How does a small protein grip a surface that mixes exposed nonpolar side chains with polar groups already satisfied by water? Burying the former is favorable, while burying the latter costs energy unless new hydrogen bonds take the water's place. Our target, a C-type lectin from a crab (Eubrachyura), presents such a surface, and our binder is a 74-residue minibinder. Nothing here is measured at the bench: the structures are computed, and each effect is judged from a model's assessment of the interface.

Target sequence: MRGIAALAVASVAVGLASGQTRACQNGFVEVGGECLAFLASYGTWDNQLQSCTMVGGSLAKVTGDLHNAVYQHIIDSELTDKCFWIGGSDRLVEGQWKWENDQTDIPLGGPHWDPCEPEPEGGSSENYLAICPSMYYYKDYPGSSLHYAICQIF

Starting binder: MKKYPVKVFMLVDDKGEEKIVEKELEIEAEDAEEAADKALEIAEKRFYSPEVKGYIVVADNDDNGGYLKGIFKA

The predicted pose of the binder on its target:
């Protein structure tokens, strides 16, 4: 394979945001006023959380208006064939869904949960949230499922 | 071909304590995805040790943030 030059420093970068004072780091991009990264590799929920923490973030808290901005970004970036792990789980107390980054509650029902499926109904085996084609509502999955991921620097 | 800066983050288990080690590479590639793939190959070949649990690379993208890709070992 290729021998490769190891060199030089990168002063870190920057997510470019027109007119914004917040610079996103480590390849993150501004989406909905937040610094997000859409990982191009898939893994278990735990592996993806670890990937996000290694680059200075956590799994994304995709709620409120950010959910719509993320959906639009996925469409605009042509990522619509992928499921993404996000930072919601009920692993600590079954039936109590919380965001991993700050342990705030995730309300059940609309508008973020899929209105056409009884969610969450996985019991103790489906404790983690992902968003998937085509509408990217919250849906619970086993932590062993392999999905891409959205990281966020808070 | 362009030169892409790529950061390599390595999760290292040092006697039960997890540490993040950063390396920086400059990779010639056609795009950020290829640069990330090449950087992962280099990391697995040159930086690997039994204590390394995984990698994530960040290949810098000029316009849309970076291209981030990770691999974990069991």
């Amino acid at each position: 394979m290729r021998g490769i030059a190891a060199l030089a420093v990168a002063s870190v970068a920057v997510g470019l945001a027109s007119g914004q004072t917040r610079a996103c780091q480590n390849g993150f991009v501004e989406v909905g006023g937040e610094c997000l990264a859409f990982l191009a590799s898939y893994g278990t929920w735990d592996n993806q959380l670890q990937s996000c923490t290694m680059v200075g973030g956590s799994l994304a808290k995709v709620t409120g208006d950010l959910h719509n901005a993320v959906y639009q970004h996925i469409i605009d970036s042509e990522l619509t064939d992928k499921c993404f792990w996000i930072g919601g789980s009920d692993r600590l107390v079954e039936g109590q869904w919380k965001w991993e980054n700050d342990q705030t509650d995730i309300p059940l029902g609309g508008p973020h949960w899929d209105p056409c499926e009884p969610e969450p109904e996985g019991g103790s085996s489906e404790n983690y949230l992902a968003i998937c084609p085509s509408m990217y509502y919250y849906k619970d999955y086993p932590g062993s499922s392999l999905h891409y991921a959205i990281c966020q620097i808070f | 071909m362009k030169k892409y800066p790529v950061k390599v983050f390595m999760l290292v288990d040092d006697k039960g304590e997890e540490k993040i080690v950063e390396k920086e590479l400059e990779i010639e590639a056609e795009d950020a995805e290829e640069a990330a793939d090449k950087a992962l190959e280099i990391a697995e070949k040159r930086f690997y040790s039994p204590e390394v649990k995984g990698y994530i690379v960040v290949a810098d993208n000029d316009d849309n943030g970076g291209y981030l890709k990770g691999i974990f070992k069991a």

The target site has a helical part, with N47, Q50, S51, M54 and V55, beside loop residues N26 to F28 and L39 to S41 and strand residues V29 and A37. The binder meets it with a sheet. Binder F9, L11, I20, I56 and F72 lie against the helical part, and binder K7 hydrogen-bonds to target N26. Along the binder's fourth strand, G66, L68 and G70 use their backbones to hydrogen-bond to target G27, A40 and S41, respectively.

All replacements are in the binder, and each mutant is made from, and compared with, the best design so far.

The first mutant, K7I with L68Q, is a poorer predicted binder. Isoleucine cannot keep binder K7's hydrogen bond to target N26. Binder L68 packs against target G27, A37, L39 and V55, whereas glutamine keeps only L39 of these and bonds to the backbone of target N26 and G27. The new polar contacts seemingly fail to repay the losses.

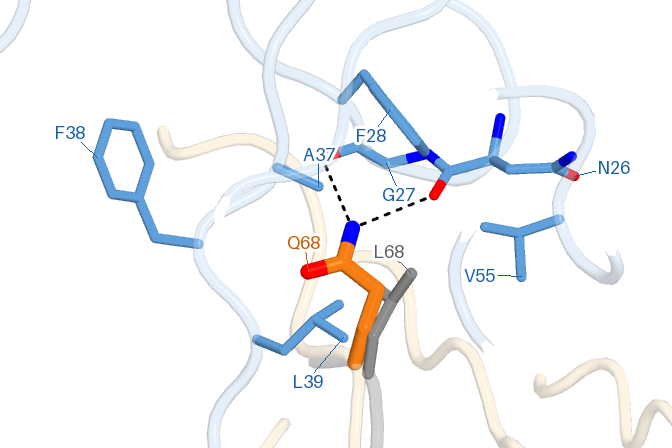
L68Q near target N26, G27, A37, L39 and V55, with the old side chain gray, the new one orange and target residues blue. The close-ups each come from a single predicted structure, whose polar contacts are dashed; some don't hold up in repeat predictions, and the text doesn't count them.

I42T with G54P comes out far behind in the prediction, with no reliable bound arrangement. Binder I42, in the helix, has no lasting target contact, and binder G54 only grazes target M54. Proline lacks a backbone NH and can disrupt a strand, while threonine is more polar than isoleucine, so damage to the binder's fold is plausible.

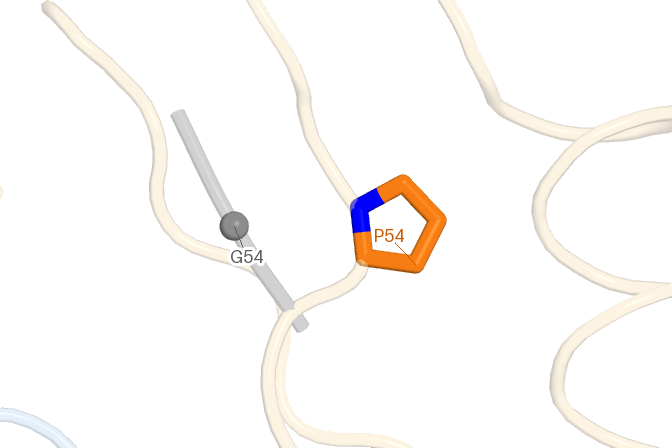
G54P, overlaid on the earlier design's pose, with no target residue near enough to draw.

For F9R with L68I, the predicted effect is negative. Binder F9 covers target M54 and V55, and arginine exchanges that packing for a hydrogen bond to the M54 backbone. Isoleucine at 68, branched closer to the backbone than leucine, no longer reaches target A37. Smaller shifts occur nearby, but the likely cost is reduced nonpolar burial.

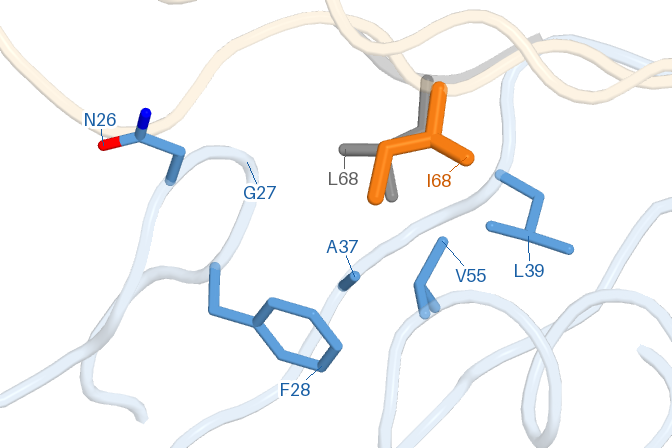
L68I among target G27, A37, L39 and V55.

K15N, K69L and G70S together give a better predicted binder. Leucine at 69 rests on target A40 and S41, which lysine only brushes. Serine at 70 keeps the backbone bond to target S41 and adds hydrogen bonds to target S41 and S51, a natural job for a small hydroxyl. Binder position 15 stays out of contact. The credit cannot be divided, and all three replacements carry forward.

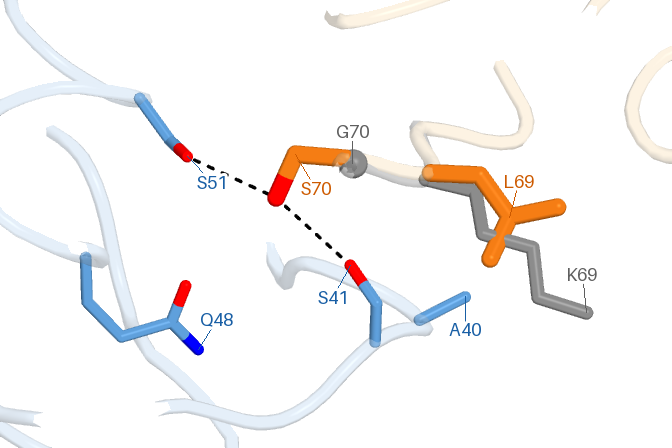
G70S and K69L beside target A40, S41, Q48 and S51.

Y55F with L68F comes out ahead in the prediction. Binder position 55 skims target M54 with either ring. At 68, phenylalanine keeps leucine's contacts and extends to target F28 and V55, suggesting that it fills this nonpolar pocket more completely. Binder V58 leaves target N26, and binder S70 gives up its added bond to target S41, yet this mutant becomes the best design so far.

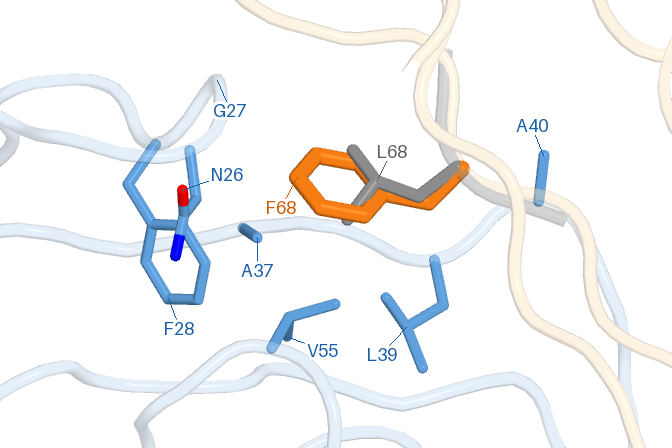
L68F among target G27, F28, A37, L39 and V55.

The predicted effect of I20R with G54N is negative. Arginine still lies against target M54, as isoleucine does, and bonds to its backbone. Asparagine at binder position 54 also packs there and bonds to target Q50. However, binder F72 loses its hold on target Q50, S51 and M54, so the new interactions may come at the expense of a well-seated ring.

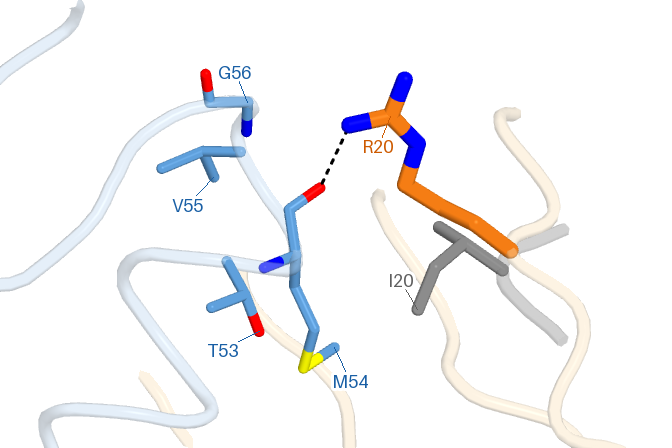
I20R near target T53, M54, V55 and G56.

Combining L11R, L69W and F72L makes a much poorer predicted binder, which the model cannot place with confidence. In the best design so far, binder L11 and F72 both cover target Q50 and M54, and binder L69 sits on target A40. Added charge, added bulk and a missing ring are all candidate causes.

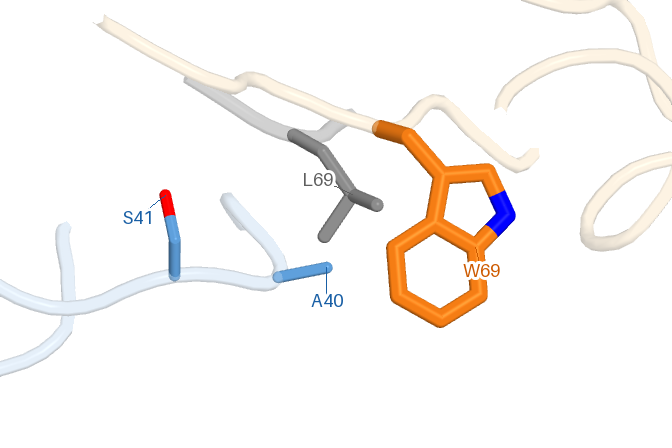
L69W beside target A40 and S41.

E18F, Y67T and L69R fall far behind in the prediction. Binder position 18 loses only a glancing touch on target Q50, but neither threonine nor arginine maintains the packing of binder Y67 and L69 on target A40. Binder F68 also loses its backbone bond to A40 and its contacts with target F28 and V55. We can infer that the flanking side chains help hold this strand in place.

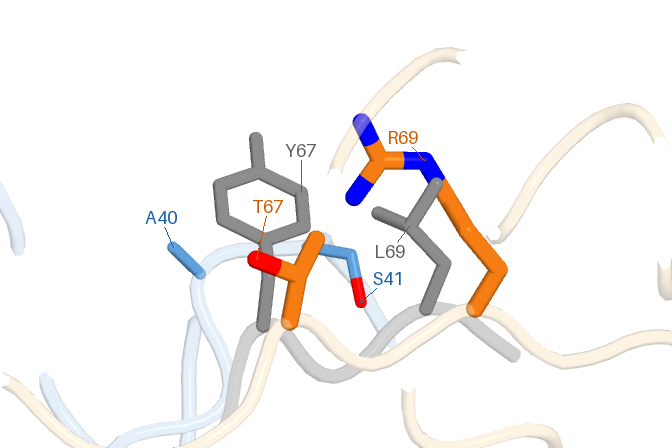
L69R and Y67T beside target A40 and S41.

With K7R, F55M and F68Y, the predicted effect is negative. Arginine preserves the bond to target N26 and packs against it, and binder position 55 remains marginal. Tyrosine at 68 hydrogen-bonds to the backbone of target N26, G27 and F28 but loses target V55. As with glutamine, polar bonding here accompanies lost packing, perhaps because satisfying the hydroxyl shifts the ring.

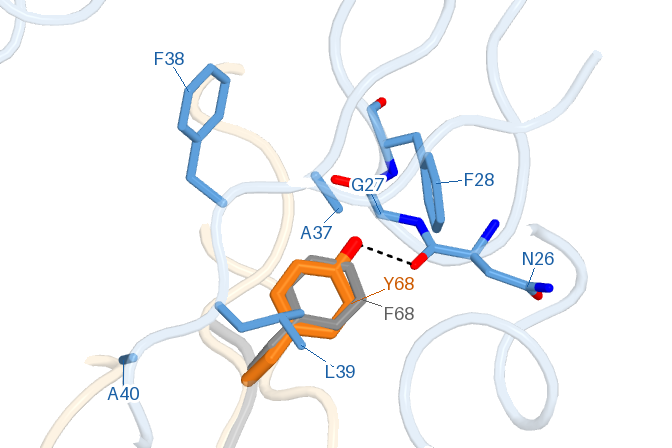
F68Y among target N26, G27, F28, A37 and L39.

L11F with F55N is a far poorer predicted binder, and no dependable complex emerges. A larger ring could crowd the spot where binder L11 meets target Q50 and M54. Binder F55 hardly contacts the target, but asparagine is a weak strand former and might unsettle the sheet.

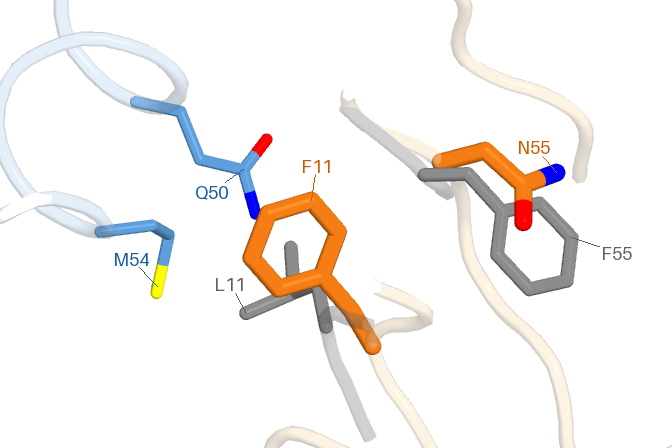
L11F and F55N near target Q50 and M54.

L11S with S70E has a strongly negative predicted effect. Serine at 11 still touches target M54 but swaps leucine's packing on target Q50 for a hydrogen bond, and binder E18 bonds to Q50 too. Glutamate at 70 keeps the backbone bond to target S41, packs against that residue, and bonds to target Q48 and S51. Lost nonpolar cover and the cost of dehydrating a carboxylate could outweigh these bonds.

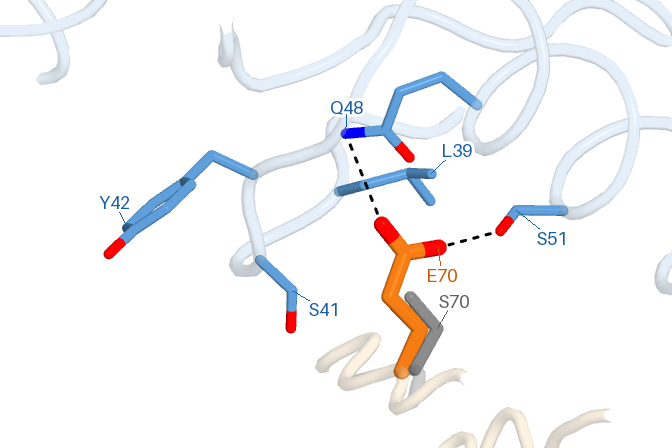
S70E near target S41, Y42, Q48 and S51.

K7R paired with L11F comes out behind in the prediction. Arginine bonds to target N26 as lysine does, and phenylalanine meets target Q50 and M54 as leucine does, so the contacts offer no explanation. The setback is milder than with L11F and F55N, hinting that asparagine contributes to that larger loss.

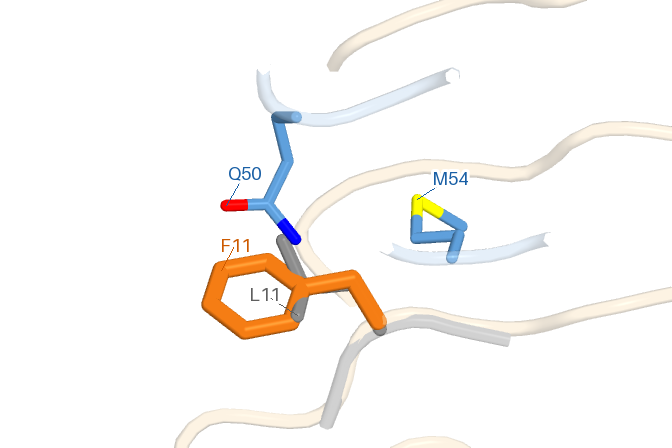
L11F against target Q50 and M54.

The mutant carrying Y48D and I56V is a better predicted binder. Binder position 48 lies in a loop with no sustained target contact, and valine at 56 meets the same target residues as isoleucine: S51, M54 and V55. One carbon fewer might ease the fit, but the contacts do not reveal the reason. Both replacements join the best design so far.

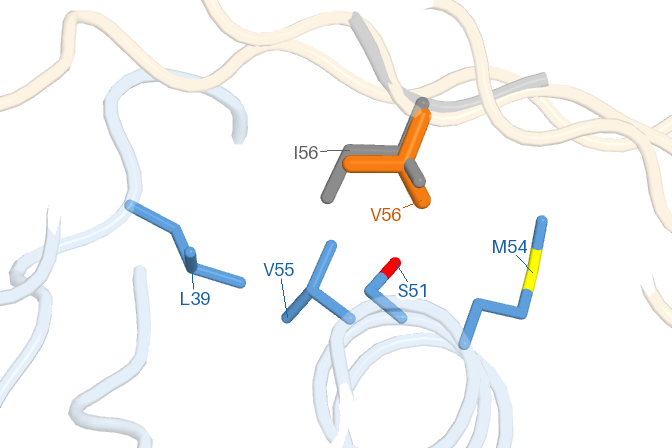
I56V among target L39, S51, M54 and V55.

E18Q, N64V and F72L leave the prediction about level and are not kept. Binder position 18 still grazes target Q50, and position 64 loses a faint touch on target V29. Leucine at 72 retains target N47, Q50 and M54, though not S51. Binder K7's bond to target N26 and binder F9's contact with target M54 also disappear. F72L thus seems tolerable, shifting suspicion for the earlier collapse toward L11R or L69W.

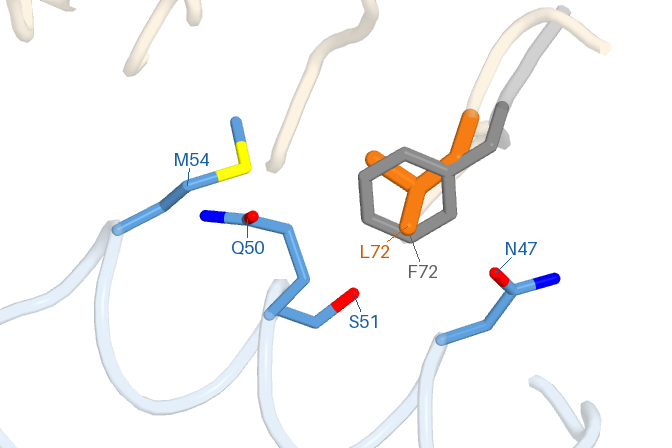
F72L beside target N47, Q50, S51 and M54.

For F55Y, N61T and A74N, the predicted effect is roughly neutral, and the best design so far stands. Binder positions 61 and 74 have no persistent target contact, and 55 only skims target M54. Since tyrosine returns without evident cost, L68F is the likelier source of the gain seen alongside Y55F.

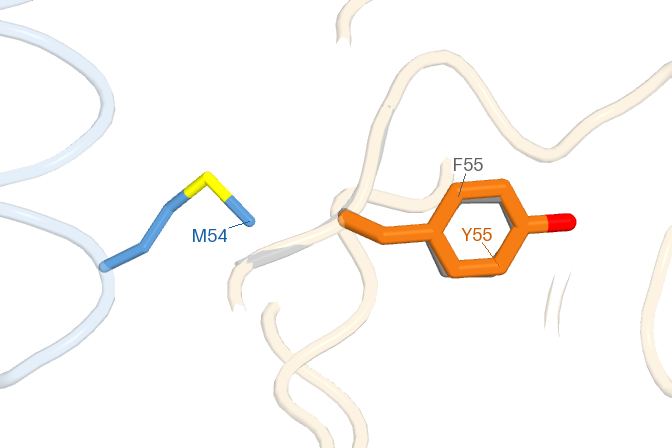
F55Y near target M54.

I20V with N64G makes a poorer predicted binder. Valine still reaches target M54, and binder position 64 still brushes target V29. Elsewhere, binder D60 gains bonds to target N26 and G27, but K7 loses its bond to target N26, F9 leaves target M54, and V56 leaves target V55. A shorter side chain or a more flexible strand may let the sheet shift.

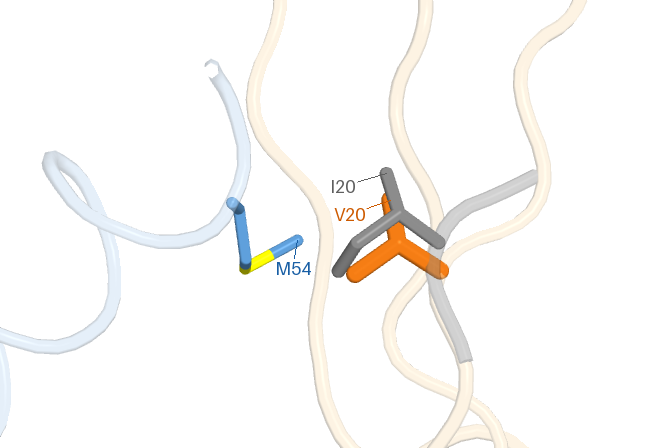
I20V against target M54.

F9M with F68W comes out far behind in the prediction. Methionine keeps the contacts with target M54 and V55, while tryptophan keeps those of binder F68 and adds a bond to the target G27 backbone. Yet binder K7 no longer bonds to target N26, and binder V56 lifts off target V55. The larger ring may wedge the surfaces apart, although losing the ring at 9 could also matter.

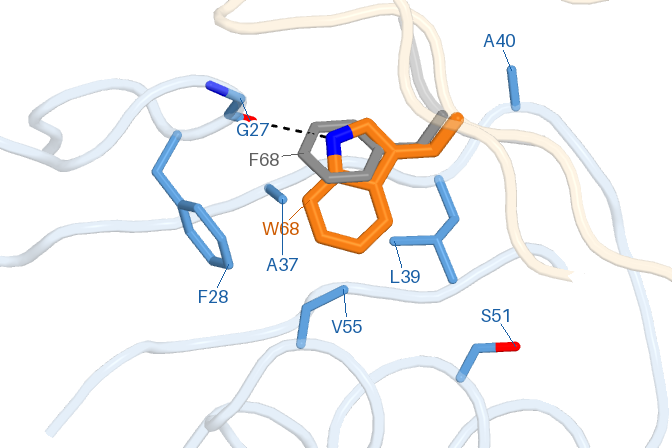
F68W among target G27, F28, A37, L39 and V55.

M10L with A74N makes little difference to the prediction and is not retained. Either side chain at binder position 10 only grazes target M54, and position 74 stays clear of the target, consistent with both being peripheral.

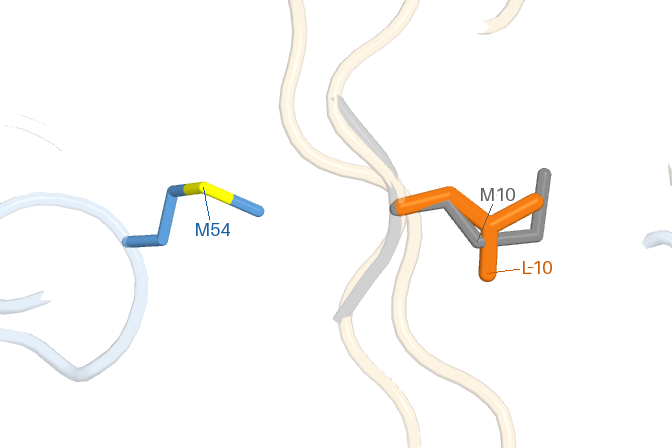
M10L near target M54, with the old binder overlaid on the new pose.

The predicted effect of E33R with E44K is negligible, so neither replacement is adopted. Both lie in the binder's helix, without lasting target contact before or after. Even charge reversal appears to matter little there.

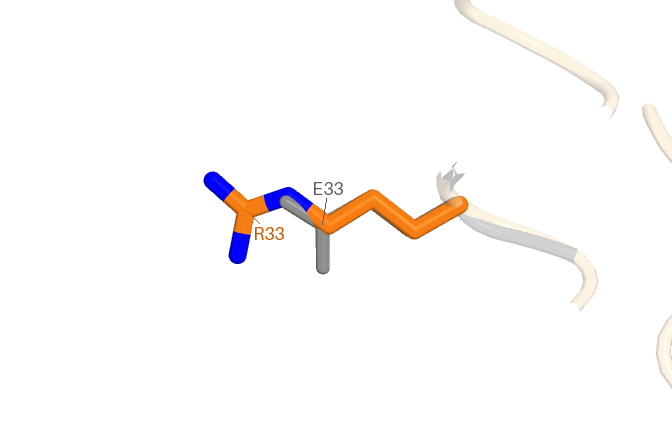
E33R, with no target residue close enough to show.

The best design overall carries K15N, Y48D, Y55F, I56V, L68F, K69L and G70S. It is a far better predicted binder than the starting design, and its interface is modelled with confidence.

Final binder: MKKYPVKVFMLVDDNGEEKIVEKELEIEAEDAEEAADKALEIAEKRFDSPEVKGFVVVADNDDNGGYFLSIFKA

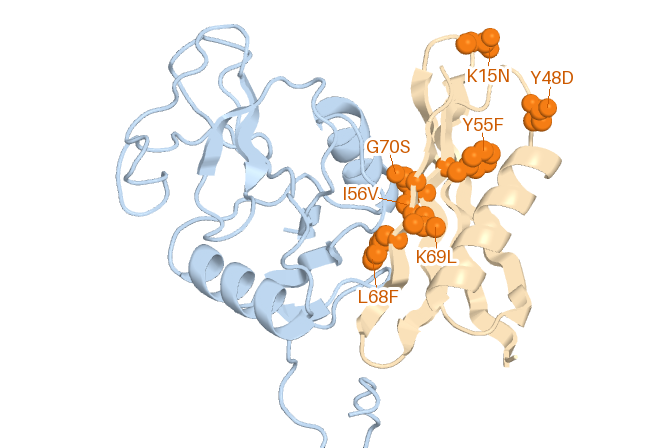
The final complex, with the target pale blue, the binder pale orange and side chains that differ from the start as orange spheres.

What does this target want? The predictions favor a binder strand that makes backbone hydrogen bonds from positions 66, 68 and 70 to target G27, A40 and S41. At 68 they favor phenylalanine, against target G27, F28, A37, L39 and V55, while mutants with a polar, β-branched or larger side chain there fall behind. Binder Y67 and L69 supply packing on target A40, and a small serine at 70 suits target S51.

Over the target helix, and M54 especially, the predictions favor well-fitted nonpolar side chains: binder F9, L11, I20 and V56, with phenylalanine or possibly leucine at 72. Binder K7 offers a hydrogen bond to target N26, though it does not appear indispensable. Because every mutant combines replacements, these preferences remain inferences. They argue against placing charge at binder positions 9, 11, 20, 69 or 70, resizing L11, putting proline in the sheet, and giving up nonpolar packing for extra hydrogen bonds.